Designing a minibinder against Helicobacter ribosome-binding factor A

Target sequence: MNAHKERLESNLLELLQEALASLNDSELNSLSVTKVECSKGKHHAYVFVLSSDHKILSKLKKAEGLIRQFVLQASGWFKCPKLSFVSDNSLEKQLRLDAIFNEIAKGKDND

Starting binder sequence: SAYREALIKEIQDAKRAHFERAERNSRVTPLALRRMEALFEEAVELVRQGKVEEAEEFRDWALN

Predicted starting complex, target first:
Amino acid sequence: MNAHKERLESNLLELLQEALASLNDSELNSLSVTKVECSKGKHHAYVFVLSSDHKILSKLKKAEGLIRQFVLQASGWFKCPKLSFVSDNSLEKQLRLDAIFNEIAKGKDND
Amino acid sequence: SAYREALIKEIQDAKRAHFERAERNSRVTPLALRRMEALFEEAVELVRQGKVEEAEEFRDWALN
């Protein structure tokens, strides 16, 4: 929909990956950022990470200030959106949806 | 149009402000400058293509 917004999100993703890699925490510095979704006003962004561990997500929330500071200093931007770290469970959701569709298809075939 | 020309000027003024500040910040890398230039150049092109709402959203972000 908005190619310019997608470019900004891609740039932020790369900066966030660099920011995480710069942390002195071995549980955080190896995380993969898979997606960034900015709000329309770009005051807030969802940051999707490859971890479903609630402890890791809590540590990321506590480190938000350091992560945002890195982004501001490395990007030259005047502001960085507030960050909400969420688990990227898209593969798990797709597998669950596939299983549900297979069950529905079996029921339909028995009709 | 005069409105589109004014919007381009606002975007270009915001670009100048960002680069002037970046010149004083040794942590801003050449790659970051290229990314920033691309965003501003694309926004100007959006105005020229008539995609004014998208360009205004970027202007608002850049100025706020």

All structures and binding outcomes here are predictions, with no experimental measurement behind them.

Candidate 1. The replacement L46→Y is made in the binder's second helix, where the leucine packs against H4 of the target. The candidate is predicted to bind much worse than the starting design, which remains the parent sequence. No reliable bound arrangement emerges, so the tyrosine's contacts are unknown. A long ring with a polar tip may fit poorly in a space that suits a compact aliphatic side chain.

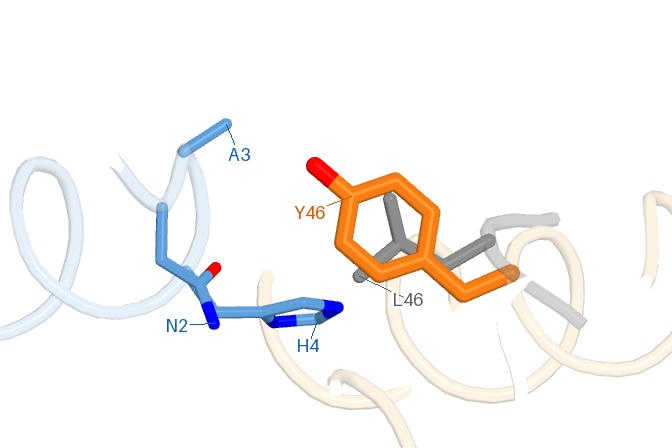
L46→Y beside target N2, A3 and H4, with the old side chain in gray, the new one in orange and the target's residues in blue. Dashes in these pictures mark polar contacts in a single prediction; the discussion ignores those that don't recur across predictions.

Candidate 2. In F19→M/T29→F, the binder's first helix loses a phenylalanine that has no steady target contact, and the following loop loses a threonine that only grazes target A74. The pair is expected to help, and this becomes the parent sequence. Binder M19 also stays out of the interface, but F29 lies against target E18, F70 and A74 and forms a backbone-to-backbone hydrogen bond with A74. Meanwhile, binder R35 stops packing against target E14. Covering a partly nonpolar patch with an aromatic ring is a plausible source of the gain, although neither replacement is tried alone.

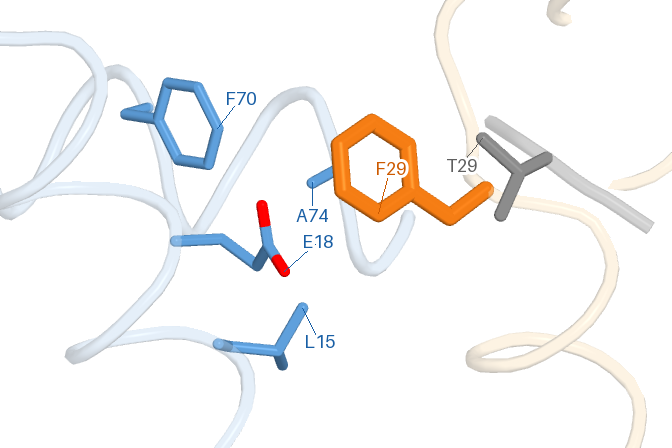
T29→F with target L15, E18, F70 and A74.

Candidate 3. V28→G/W61→R alters a binder loop valine that rests on target S75 and a third-helix tryptophan that meets target L8, K42 and W77. Predicted binding is far worse, and the parent sequence is kept. The model cannot place this candidate with confidence. Glycine may loosen the loop, while arginine trades a broad hydrophobic ring for a positive charge near the target's lysines. Either could account for the loss.

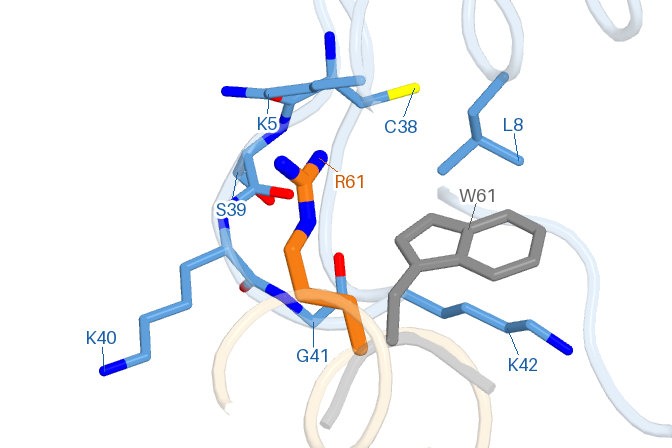
W61→R, laid onto the parent's pose, with target K5, L8, C38, S39, K40, G41 and K42.

Candidate 4. The replacements are R21→G/L39→M. In the binder's first helix, R21 hydrogen-bonds to the backbone of target G76 and packs against F78. In the second, L39 sits against target H4, R7 and L8, with a backbone hydrogen bond to H4. Together the changes are expected to hurt greatly, and neither is retained. No dependable pose is found. Glycine cannot supply the arginine's side-chain contacts and tends to destabilize helices, and flexible methionine may fill the leucine's place less well, but these effects cannot be separated.

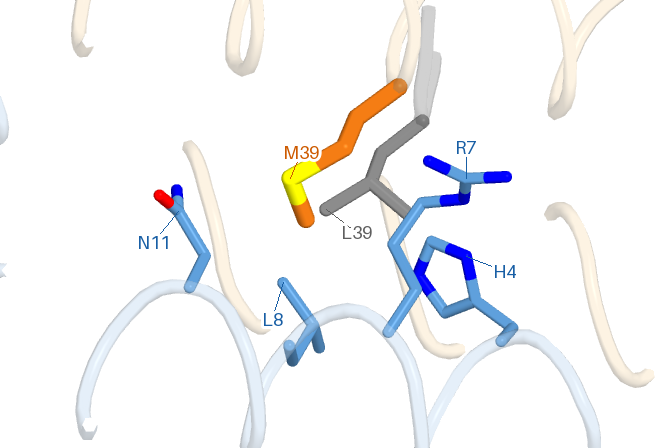
L39→M with target H4, R7, L8 and N11.

Candidate 5. Q12→E puts a negative charge in the binder's first helix, at a position with no steady target contact. This candidate is predicted to bind better and takes over as the parent sequence. The glutamate makes no steady contact either, so the interface does not explain the gain. An effect on the binder's own helix, or a distant attraction to the target's basic residues, is possible but unproven.

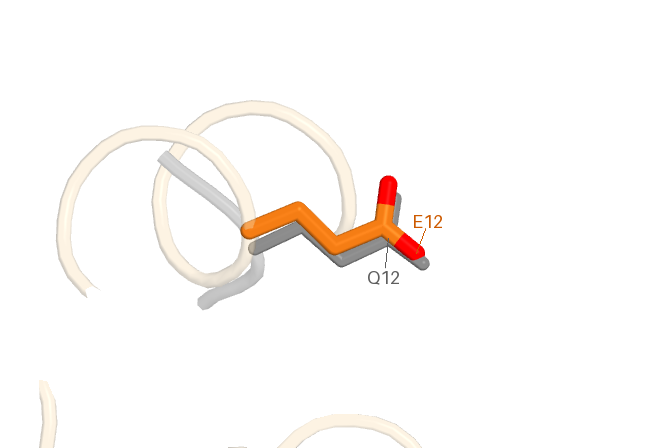
Q12→E, with no target residue close enough to be drawn.

Candidate 6. L39→G removes the binder side chain that nestles among target H4, R7 and L8. The replacement is expected to hurt severely and is dropped. The complex no longer has a well-defined predicted arrangement. Because this change stands alone, it shows that the prediction depends on position 39. Glycine probably leaves a gap against the target's N-terminal helix and makes the binder's second helix less stable.

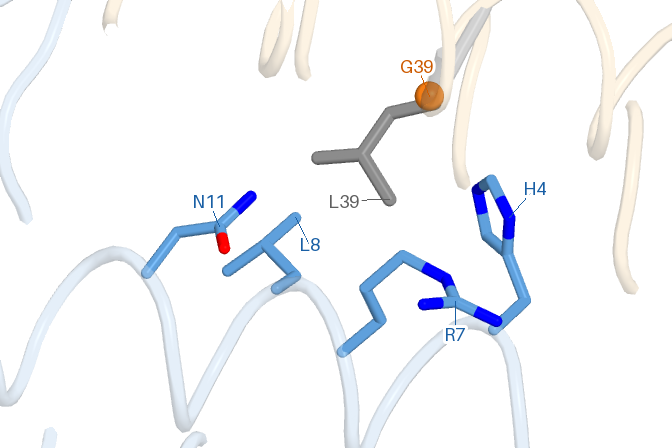
L39→G, laid onto the parent's pose, with target H4, R7, L8 and N11.

Candidate 7. R35→E reverses a charge in the binder's second helix, where the arginine packs against target N11. The candidate is predicted to bind much worse, leaving the parent sequence unchanged. It yields no trustworthy pose. The likely difficulty is nearby target E14, which forms a salt bridge with R35 in the starting design. Although that bridge is not seen in the present parent, a glutamate here would still face a like charge.

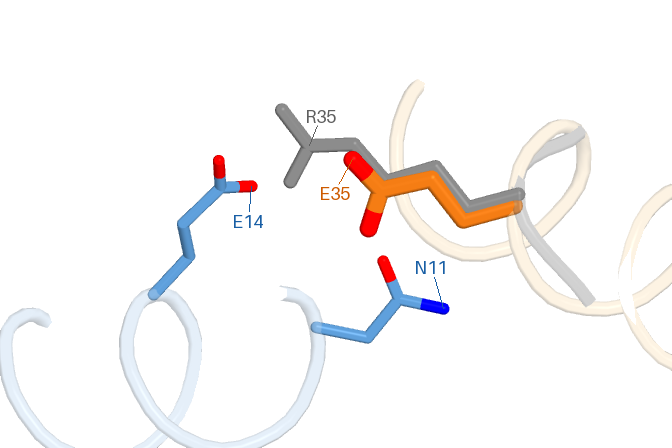
R35→E with target N11 and E14.

Candidate 8. R21→Q/L39→I changes the binder arginine that contacts target F78 and the G76 backbone, along with the leucine that lies on target H4, R7 and L8. A much worse binder is predicted, and the pair is set aside. Q21 still touches F78 but loses the hydrogen bond to G76. I39 keeps the leucine's partners, adds target N11 and W77, and makes a backbone hydrogen bond to H4. Binder H18, M36 and F40 gain packing against target F78, G76 and W77, respectively, while binder E42 loses its hydrogen bond to target H4. The lost hydrogen bonds may outweigh the added packing, perhaps because glutamine is too short or the β-branched isoleucine shifts the fit. Neither replacement can be singled out.

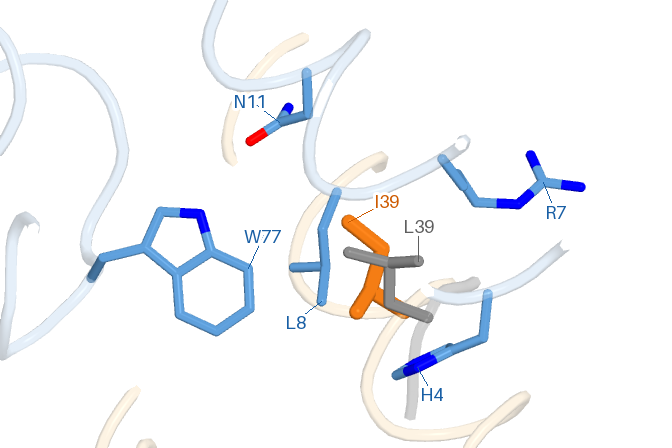
L39→I with target H4, R7, L8, N11 and W77.

Candidate 9. E53→Y/N64→Q replaces a glutamate in the binder's third helix, salt-bridged to target K40, and the terminal asparagine, which just brushes target K79. The combination is expected to hurt and is not carried forward. Y53 has no steady target contact, whereas Q64 hydrogen-bonds to target H43 and packs against H43 and K79. Binder A17 and H18 gain contact with target F78, and binder E42 with target H4. However, binder R21 loses its bond to the target's G76 backbone, and binder V28 leaves target S75. These losses, with the missing salt bridge, may cost more than the new contacts return.

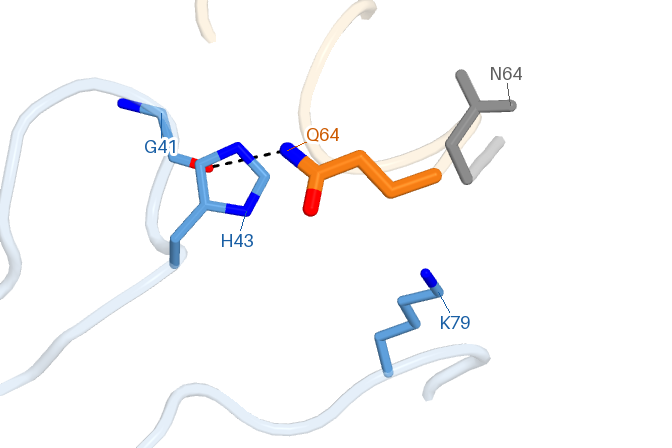
N64→Q with target G41, H43 and K79.

Candidate 10. E42→Q neutralizes a glutamate in the binder's second helix that hydrogen-bonds to target H4 and both packs against and forms a salt bridge with target R7. The candidate is predicted to bind far worse, so the glutamate stays. Q42 hydrogen-bonds to H4 and R7 and packs against H4, but the salt bridge and the packing on R7 are gone. Since the two side chains are nearly the same shape, the negative charge is probably what matters, and neutral hydrogen bonds appear to be a poor substitute.

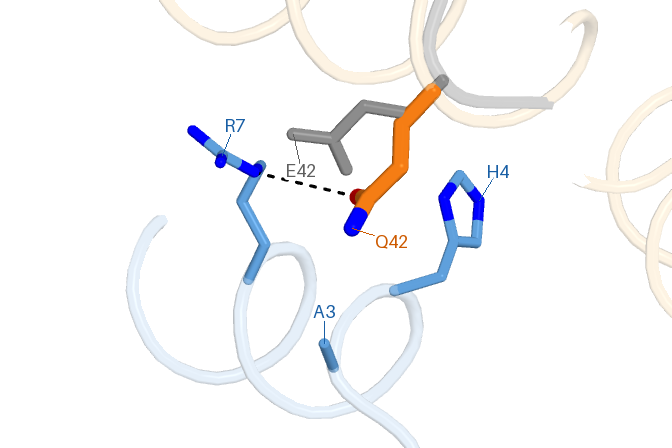
E42→Q with target A3, H4 and R7.

Candidate 11. N64→W places a large aromatic residue at the binder's C-terminus, where asparagine has only slight contact with target K79. It is expected to hurt considerably, and the parent sequence stands. The tryptophan packs against target K42, H43 and K79 and hydrogen-bonds to H43. Elsewhere, binder E42 loses its packing on target R7, and binder E57 its packing on target K40. As in candidate 9, a larger terminal residue reaches H43 while established contacts slip, which suggests that accommodating it disturbs the rest of the interface.

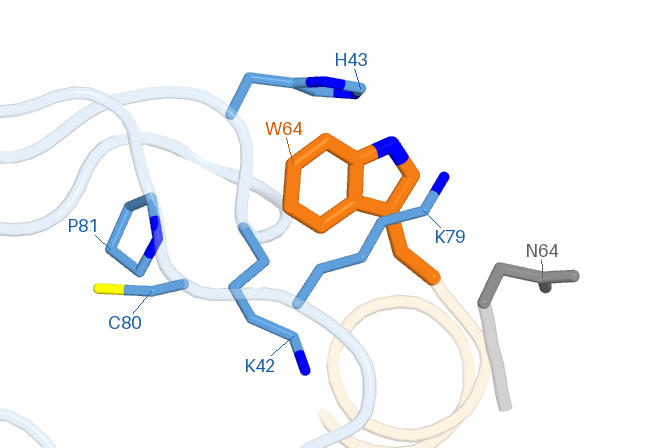
N64→W with target K42, H43, K79, C80 and P81.

Candidate 12. R27→G/F29→S trims the binder's first loop. R27 packs against target Q73, while F29 covers target E18, F70 and A74 and shares a backbone hydrogen bond with A74. Predicted binding becomes much worse, and both replacements are discarded. G27 only skims Q73 and A74, and S29 retains just a faint contact with A74, without the hydrogen bond. Binder H18 gains packing against target F78. The small residues apparently leave the loop with little grip, though the share of each is unknown.

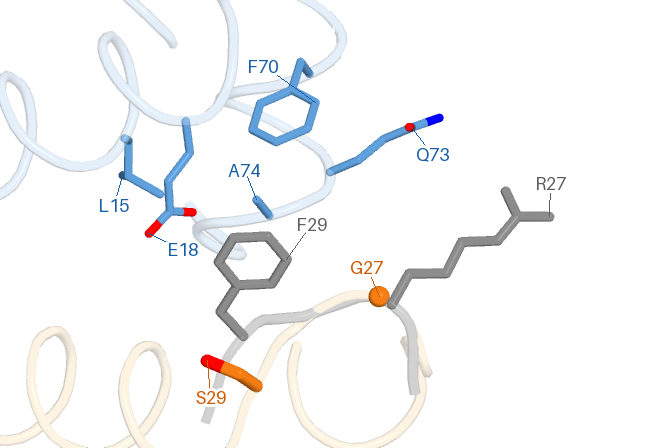
R27→G/F29→S with target L15, E18, F70, Q73 and A74.

Candidate 13. R27→H changes only the binder loop arginine that lies along target Q73. This is expected to hurt greatly, and the arginine is retained. Histidine makes only glancing contact with target Q73 and A74, much as glycine does. The position seems to need arginine's reach, its charge or both. It also follows that the loss in candidate 12 cannot simply be assigned to F29→S.

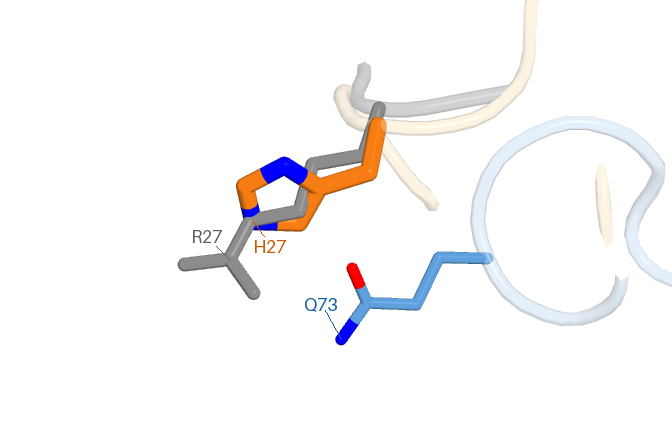
R27→H with target Q73.

Candidate 14. V28→L/F29→Y enlarges neighboring residues of the binder loop: the valine against target S75, and the phenylalanine that packs on target E18, F70 and A74 and bonds to the A74 backbone. The candidate is predicted to bind far worse and does not replace the parent sequence. Its position on the target is uncertain. Leucine may crowd S75, or the tyrosine hydroxyl may be buried without a partner. With candidate 3, this hints that valine's size suits position 28, but both tests include a second replacement.

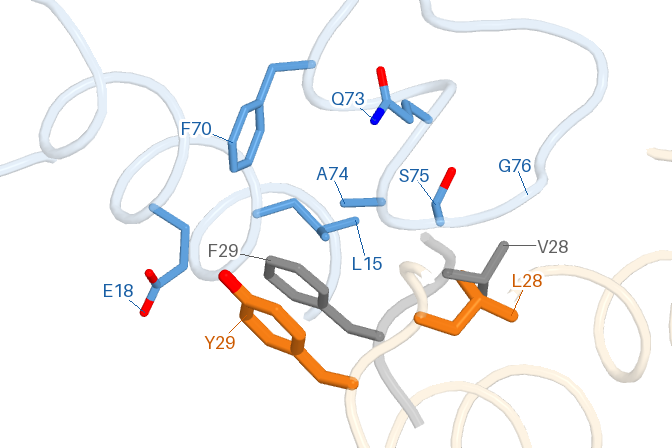
V28→L/F29→Y, laid onto the parent's pose, with target L15, E18, F70, Q73, A74, S75 and G76.

Candidate 15. F58→E substitutes an acid for the phenylalanine in the binder's third helix that packs against target H4 and L8. The replacement is expected to hurt badly and is not kept. No convincing bound pose results. Glutamate probably cannot reproduce the ring's packing, and burying its charge beside L8 would carry a high cost in lost hydration.

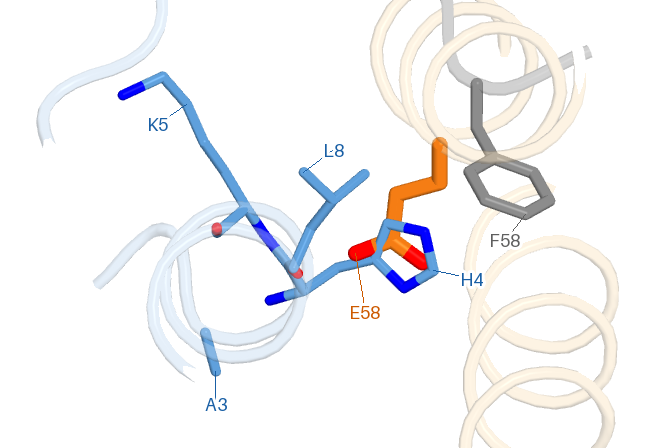
F58→E, laid onto the parent's pose, with target A3, H4, K5 and L8.

Candidate 16. M36→Q exchanges a methionine in the binder's second helix, in contact with target W77, for a polar residue of similar length. The candidate is predicted to bind better and becomes the parent sequence. Q36 preserves the packing on W77 and adds a hydrogen bond to the backbone of target S75. Binder A32 now touches target L15, and binder R35 regains its packing and salt bridge with target E14. The amide likely anchors the helix in a way methionine cannot, which may also help its neighbors settle.

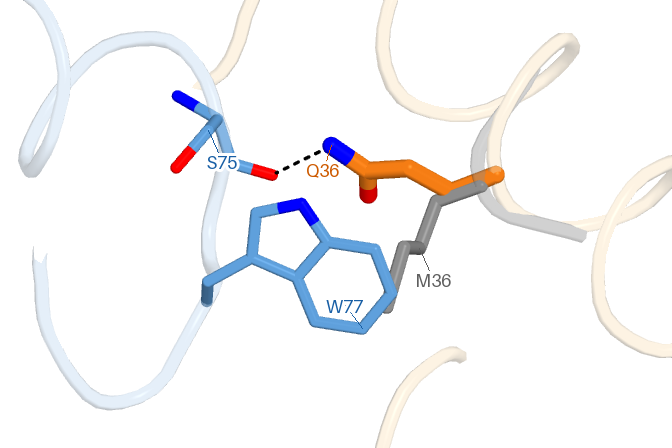
M36→Q with target S75 and W77.

The best design is candidate 16, which carries Q12→E/F19→M/T29→F/M36→Q. It has a confidently modelled interface and is predicted to bind far better than the starting design.

Final binder sequence: SAYREALIKEIEDAKRAHMERAERNSRVFPLALRRQEALFEEAVELVRQGKVEEAEEFRDWALN

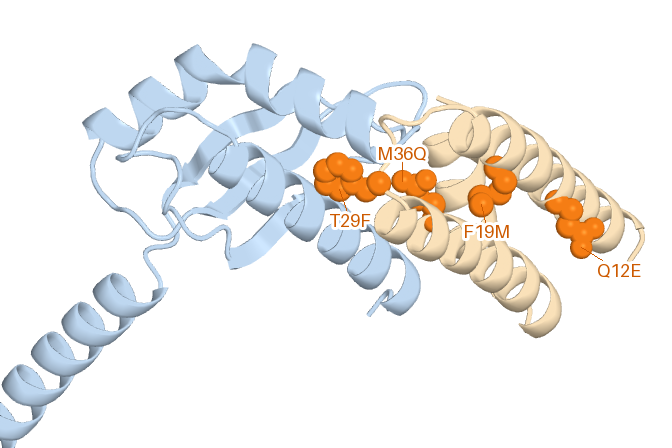
The whole final complex, with the target in pale blue, the binder in pale orange and the side chains that differ from the start as orange spheres.

The predictions favor a binder with closely fitted hydrophobic side chains against the target's N-terminal helix. Binder L39, L46 and F58 cover target H4, with L39 and F58 also reaching L8, and each has a single replacement that is expected to hurt greatly. Binder W61 spans target L8, K42 and W77, though its role is never tested alone. Around this core, the predictions favor complementary charges: an acid at binder 42 for target R7, and arginine at binder 35 for target E14.

Along target residues 73 to 78, they favor arginine at binder 27 against Q73 and glutamine at binder 36, which combines packing on W77 with a bond to the S75 backbone. Support from paired replacements is less direct for binder R21 at target G76 and F78, binder V28 at target S75, and binder F29 over target L15, E18, F70 and A74. Glutamate at binder 12 is favored for reasons the contacts do not reveal.

The changes to avoid, on these predictions, are stripping the side chain from binder 39, burying a charge at 58, removing or reversing the charges at 42 and 35, shortening 27, and adding aromatic bulk at 46 or 64. New contacts tend not to improve predicted binding when they displace established ones.